# Mutating an antibody against a glutaredoxin-like protein

The target is a glutaredoxin-like protein, whose residues appear without a prefix: MLWLQSRTLHLTKYSKPLQRMLCEASAKLPVLTLFTKHPCSLCEEAKVMLEPHKHKFILQEIDITLPDHSVWLEKYKYEIPVFHLNGKFLMKHRVDIQKLENQLLNLELQDESNK

The starting antibody Fv has heavy (H:) and light (L:) chains, each numbered sequentially: VH: QVQLVQSGAEVKKPGASVKVSCKASGYTFTDDYMNWMRQAPGQGLEWMGWIYPGNSNTKYADKFQGRVTFTLDTSISTAYMELSRLRSDDTAVYYCARYKYSGGYLTGYWGQGTLVTVSS VL: DVVMTQSPLSLPVTLGQPASISCRSSQSLENEFGNNLLHWYLQKPGQSPQLLIYKASNRASGVPDRFSGSGSGTDFTLKISRVEAEDVGVYYCMQDFKPPHTFGQGTKLEIK

Co-folded model of the target and the binder:
């Protein structure tokens, strides 16, 4: 319950469909959230870097320029692309594949300890 | 080179509207926010809001909400600011400015300014 | 609204001497990444403002290295190591940490 409450508190900034997906992440593939805009060449480069690894997570994109995402706009306007893994900040500007893989491993180890 | 060229000075009566244009060149118009500021004679700068040309999303400062409208013509890379129900205290130089927001970087290019005089 | 307070408002300086301008905000401008969203502009006589310093301490492209910015949180300083005639104008600090984006009152720098 506390673990879910901490995630849920963090999640109130996201849309309802994405909130639902992030709440389910502990039972399925983790959710990697990309904060982006259009056009954004760094964001497209990041997606190319992620392509070989897409089987390891569900990619969800948040366009910070849309009207219902203004909190993300003010926070991330200088920082995009920004990535969250299961609702927590992971990396920004460029993809760090090793950091992503290390965090994915950490999530697997947590799941095993909860058996 | 990035350039923002604004329309010429205007004289208006109280209660009228004014529409200032800002033509952009030297970059992809849809890449970055266009901000609008104003400066009353002998006074400091005041932010009016922004428009994002990629999707036409806008943010207006509360002070101007209901009186200001930002629009675009992307075919000619031009942004517009329209201010209605003008008052004498709307006399100012109006500026458009491009802020580039990406990858931890800020660049800032301003138009030359447009003097709007509101007098009876 | 975030209030930006500059001092001094008038700054007469002897050519070749240093100058320093203070900017204080009514709340912290530091974001979650440790960046201070405070920027400095110069408006030369008869011109539109031009960016000098962004995110408190980063010189914009083409800005001479005699200009420097420092500070964090609520207290920020612009320094000019040796004032030149072309530095005359009004200096503004500006925050874009939260809307409405706000400017300081301006500091008019003049050669005495």

All structures and outcomes here come from computation, not experiment.

## Trial 1: H:Thr30→Asn, H:Asp32→Asn, H:Tyr33→Phe, L:His101→Tyr

With these four mutations, the antibody is predicted to bind less avidly than its parent, the best design so far. In the parent's CDR-H1, H:Tyr33 rests against the target's Leu73, H:Thr30 grazes His38 and Pro39, and H:Asp32 has no stable partner. L:His101, in CDR-L3, brushes Glu74 and Lys77. The variant cannot be placed reliably, so the cause is unclear. The starting design stays.

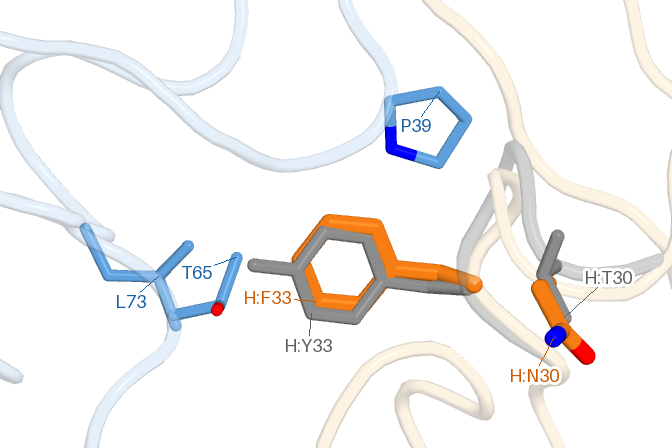
H:Tyr33→Phe and H:Thr30→Asn overlaid on the parent's pose near Pro39, Thr65 and Leu73, with old side chains gray, new ones orange and target residues blue. Dashes in these pictures mark polar contacts in a single prediction; the description keeps to bonds found in a majority of the models.

## Trial 2: H:Gly54→Ala, H:Gly108→Gln

For predicted binding, this pair is beneficial, and the variant becomes the parent. H:Ala54 in CDR-H2 only skims His38, as the glycine does, and H:Gln108 in CDR-H3 makes no lasting contact. Elsewhere, H:Asp31 now leans on Pro39. Replacing flexible glycines may steady the loops, though the contacts explain little.

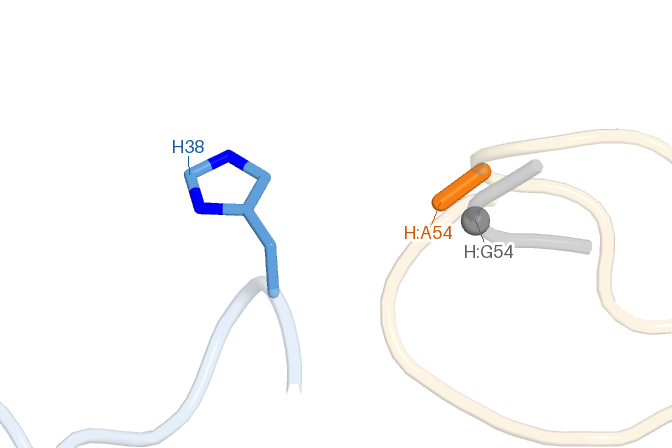
H:Gly54→Ala beside His38.

## Trial 3: L:Glu32→Pro, L:Phe33→Tyr

The modelled complex with these mutations is far less tight than the parent's, and both are dropped. In the parent's CDR-L1, L:Glu32 forms a salt bridge with Lys75, while L:Phe33 nestles among Tyr76, Glu79, Phe89 and Lys92. Proline removes the charge and tyrosine's hydroxyl could crowd that site, but there is no trustworthy pose to check.

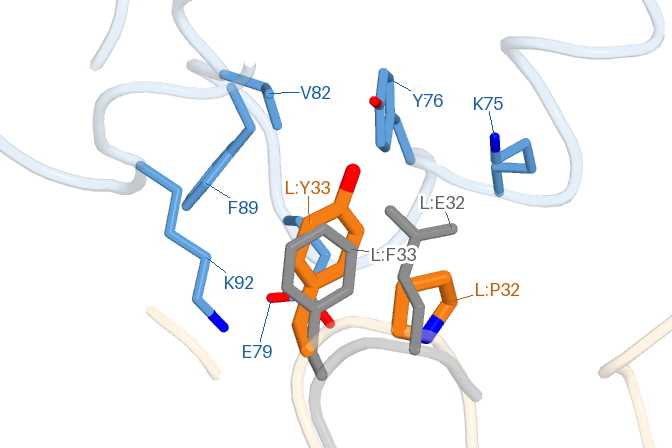
L:Glu32→Pro and L:Phe33→Tyr overlaid on the parent's pose near Lys75, Tyr76, Glu79, Phe89 and Lys92.

## Trial 4: H:Tyr101→Val, H:Leu106→Thr

The thing to know about this pair is that it greatly weakens the predicted interaction. In the parent, which stays, CDR-H3 lays H:Tyr101 against Lys77 and Tyr78, and H:Leu106 against Tyr78. Shorter side chains probably cover this target loop less well, although the variant's placement is uncertain.

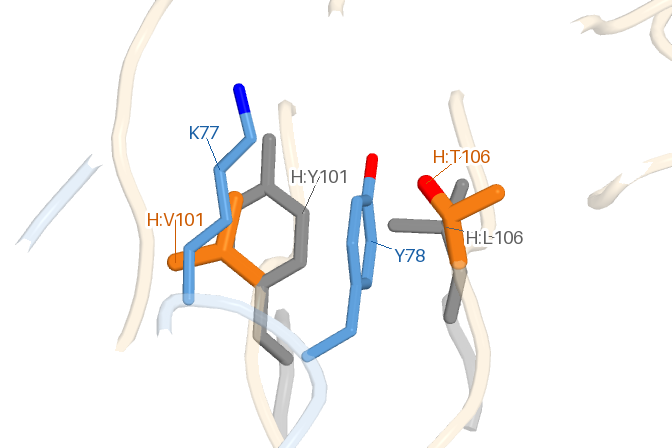
H:Tyr101→Val and H:Leu106→Thr with Lys77 and Tyr78.

## Trial 5: H:Asn57→Val, H:Tyr101→Glu, H:Gly103→Met, L:Asp96→Phe

There is reason to expect that these mutations make binding much weaker, and none is kept. The parent's L:Asp96, in CDR-L3, holds Lys77 by a salt bridge and a backbone hydrogen bond, and also bonds to Tyr78. H:Asn57 hydrogen-bonds to the Thr65 backbone.

Phenylalanine and valine lack those polar side chains, glutamate removes the H:Tyr101 ring, and methionine adds bulk near Leu42 and His93. With no dependable pose, any of them could be responsible.

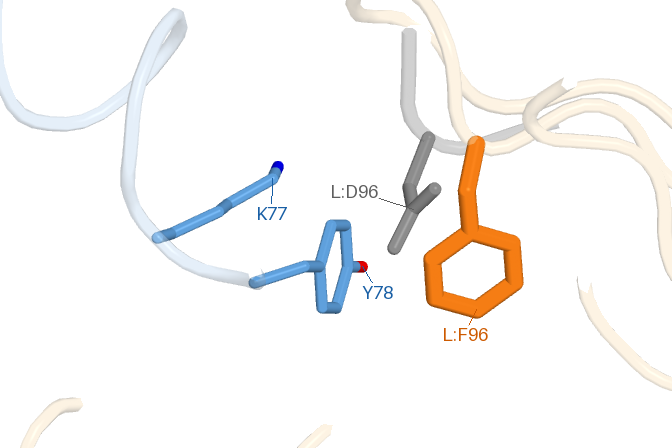
L:Asp96→Phe with Lys77 and Tyr78.

## Trial 6: H:Gly103→Ala, L:Asn35→Asp

With this pair, the antibody is expected to bind more avidly, and both mutations carry forward. H:Ala103, like the glycine, only brushes Leu42, Tyr78 and His93. In CDR-L1, L:Asn35 gives up its hydrogen bond to Glu79, and the aspartate puts a negative charge beside that acid. This would normally be unfavorable, so the contacts do not explain the gain.

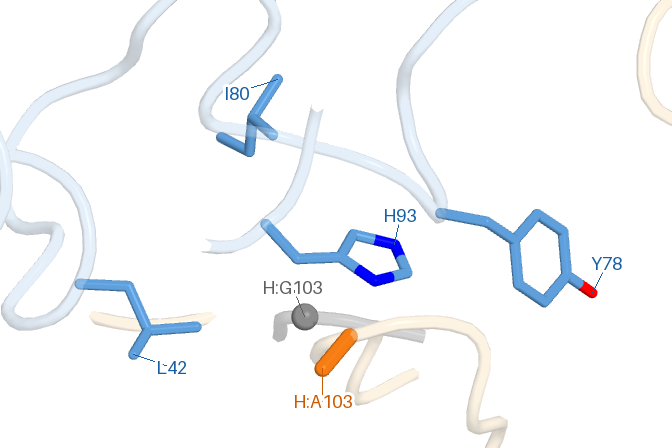
H:Gly103→Ala among Leu42, Tyr78, Ile80 and His93.

## Trial 7: H:Tyr33→Ala, H:Tyr99→Phe, H:Tyr105→Leu, L:His101→Tyr

For computed binding, this set is beneficial and gives a new parent. Where L:His101 merely grazes Lys77, the longer tyrosine hydrogen-bonds to Glu74 and Lys77 and lies against Glu74. H:Ala33 lets go of Leu73, but H:Tyr52 now meets that leucine while losing its bond to the His38 backbone. In CDR-H3, H:Phe99 still has no steady partner, H:Leu105 still skims Tyr78, and H:Ala103 settles against His93.

The new tyrosine is a plausible contributor, but it also appears in the rejected first trial, so its company seems to matter.

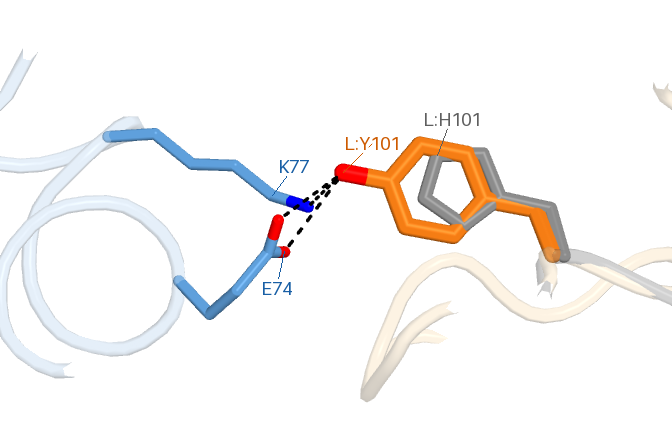
L:His101→Tyr with Glu74 and Lys77.

## Trial 8: H:Asn55→Ser, H:Gly104→Leu

This variant's complex is predicted to be less tight, so the parent stands. H:Ser55 keeps the asparagine's hydrogen bond to Thr65, adds a bond to its backbone, and sits against Thr65 and Leu66. However, H:Leu104 loses the glycine's backbone-to-backbone bond with Tyr78. That loss may outweigh the gains, perhaps because glycine permits a loop shape that leucine resists.

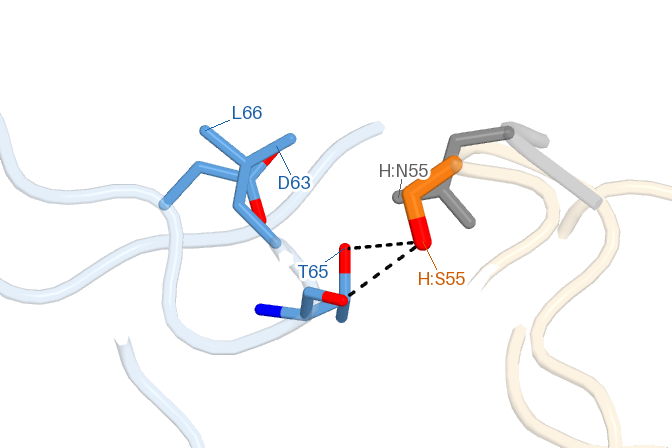
H:Asn55→Ser near Asp63, Thr65 and Leu66.

## Trial 9: H:Tyr101→Leu, H:Leu105→Asp, L:Asp96→Ala, L:Tyr101→Trp

The main point about this set is that it sharply weakens the modelled interaction, and it is discarded. The heavy-chain replacements keep their contacts. L:Ala96 still touches Tyr78 and L:Trp101 leans on Lys77, but their predecessors' polar bonds to Glu74, Lys77 and Tyr78 vanish. Tyr78 also trades packing with L:Lys55 for L:His39. Nonpolar contact appears to be a poor substitute for those bonds.

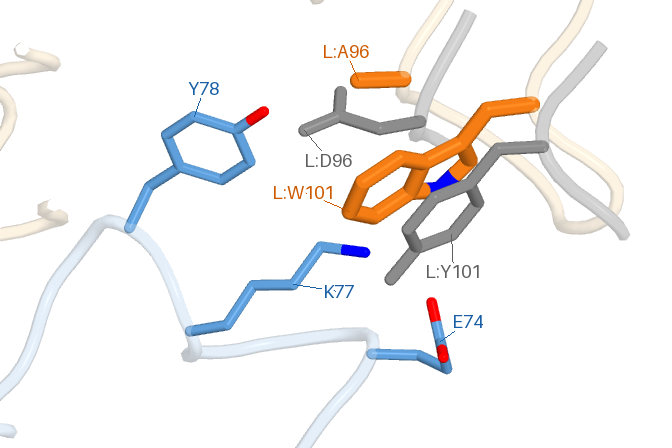
L:Asp96→Ala and L:Tyr101→Trp with Glu74, Lys77 and Tyr78.

## Trial 10: L:Glu32→Met, L:Pro99→Ser

These mutations can be expected to make binding much weaker, leaving the parent in place. Neutral methionine swaps the Lys75 salt bridge for contact with Tyr76. In CDR-L3, serine hardly reaches Glu74, which the proline presses against. The pose also shifts, suggesting that these positions help anchor the antibody on the target's helix.

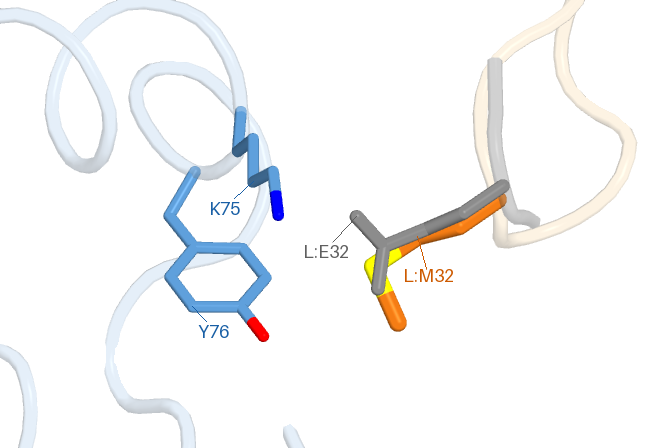
L:Glu32→Met with Lys75 and Tyr76.

## Trial 11: H:Ala54→Gly, L:Glu32→Met

With these mutations, the antibody is predicted to bind less avidly, and neither is retained. Methionine again exchanges the Lys75 salt bridge for Tyr76 packing, while glycine loses the faint touch on His38. The setback is milder than in the previous trial, hinting that L:Pro99→Ser has a cost of its own.

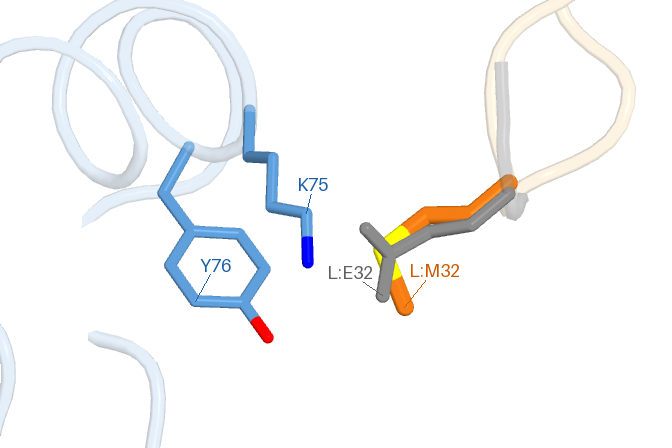
L:Glu32→Met beside Lys75 and Tyr76.

## Trial 12: H:Ala103→Val, L:Tyr101→Phe

For predicted binding, this pair is harmful, and the parent remains. Valine reaches Leu42 as well as His93, but neighboring H:Gly104 loses its backbone bond to Tyr78. Phenylalanine, lacking tyrosine's hydroxyl, no longer bonds to Glu74 or Lys77. Either loss could outweigh the extra packing.

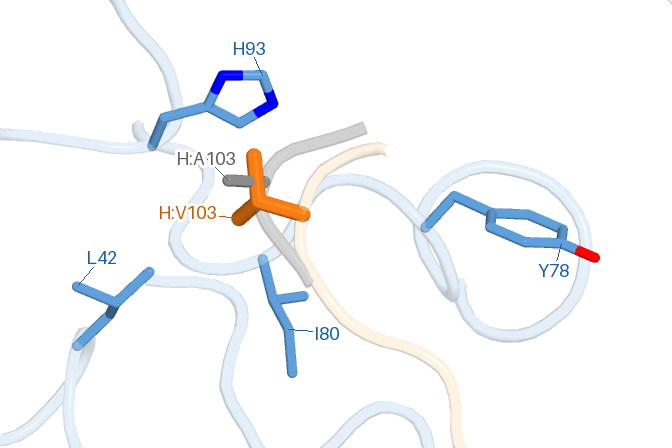
H:Ala103→Val among Leu42, Tyr78, Ile80 and His93.

## Trial 13: H:Ala103→Ile, L:Pro99→Ser

The computed complex with this pair is far less tight than the parent's, so it is set aside. Isoleucine adds Leu42 to alanine's His93 contact, while serine again loosens the contact with Glu74. Both variants carrying L:Ser99 fare very poorly, which points to the proline's value without isolating it.

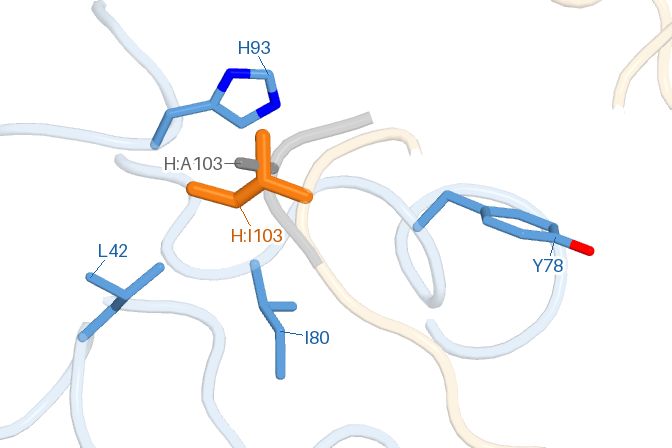
H:Ala103→Ile among Leu42, Tyr78, Ile80 and His93.

## Trial 14: H:Ala54→Arg, L:Tyr101→Trp

The thing to know about these mutations is that they greatly weaken the predicted interaction, and neither is adopted. Arginine lies more fully against His38 than alanine does, but tryptophan only grazes Glu74 and Lys77. Its larger ring apparently cannot reproduce the tyrosine's hydrogen bonds.

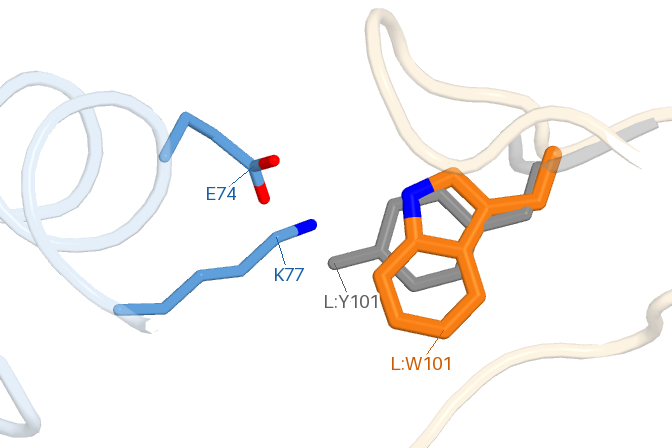
L:Tyr101→Trp with Glu74 and Lys77.

## Trial 15: H:Thr30→Gly, L:Asp96→Glu

There is reason to expect that this pair makes binding weaker, and the parent is kept. H:Gly30 skims His38 and Pro39 as the threonine does. L:Glu96 preserves the Lys77 salt bridge and the Tyr78 contacts but loses the backbone bond to Lys77. Packing also lapses between L:Leu37 and Tyr78, and between L:Tyr101 and Glu74. The longer acid may disturb its neighbors' fit.

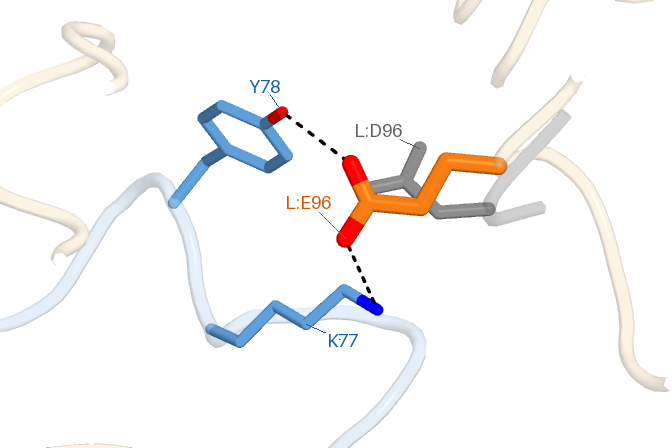
L:Asp96→Glu with Lys77 and Tyr78.

## The resulting design and what the target wants

The best design comes from trial 7 and is predicted to bind far better than the start, with a confidently modelled interface: VH: QVQLVQSGAEVKKPGASVKVSCKASGYTFTDDAMNWMRQAPGQGLEWMGWIYPANSNTKYADKFQGRVTFTLDTSISTAYMELSRLRSDDTAVYYCARFKYSAGLLTQYWGQGTLVTVSS VL: DVVMTQSPLSLPVTLGQPASISCRSSQSLENEFGDNLLHWYLQKPGQSPQLLIYKASNRASGVPDRFSGSGSGTDFTLKISRVEAEDVGVYYCMQDFKPPYTFGQGTKLEIK

It carries H:Tyr33→Ala, H:Gly54→Ala, H:Tyr99→Phe, H:Gly103→Ala, H:Tyr105→Leu, H:Gly108→Gln, L:Asn35→Asp and L:His101→Tyr.

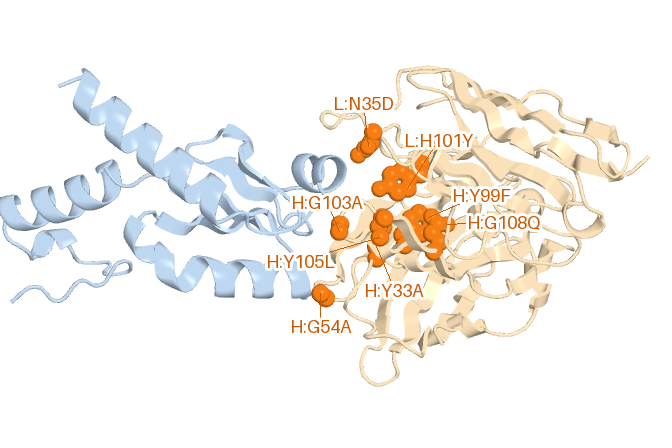
The final complex, with the target pale blue, the antibody pale orange and side chains that differ from the start as orange spheres.

No mutation is tested alone, so each preference is an inference. The predictions favor a close polar fit around Glu74, Lys77 and Tyr78, supplied by the short acid L:Asp96, the hydroxyl-bearing L:Tyr101 and the backbone of H:Gly104. The bulky H:Tyr101 and H:Leu106 pack alongside.

On the target's helix, they favor the acidic L:Glu32 facing Lys75 and the L:Pro99 ring against Glu74. The aromatic L:Phe33, H:Trp50 and H:Tyr52 extend the interface, the polar H:Asn55 and H:Asn57 hold Thr65, and the small H:Ala54 and H:Ala103 suffice near His38 and His93.

They disfavor shrinking the side chains that cover Tyr78, and trading the salt bridges and hydrogen bonds from Glu74 to Tyr78 for extra nonpolar contact.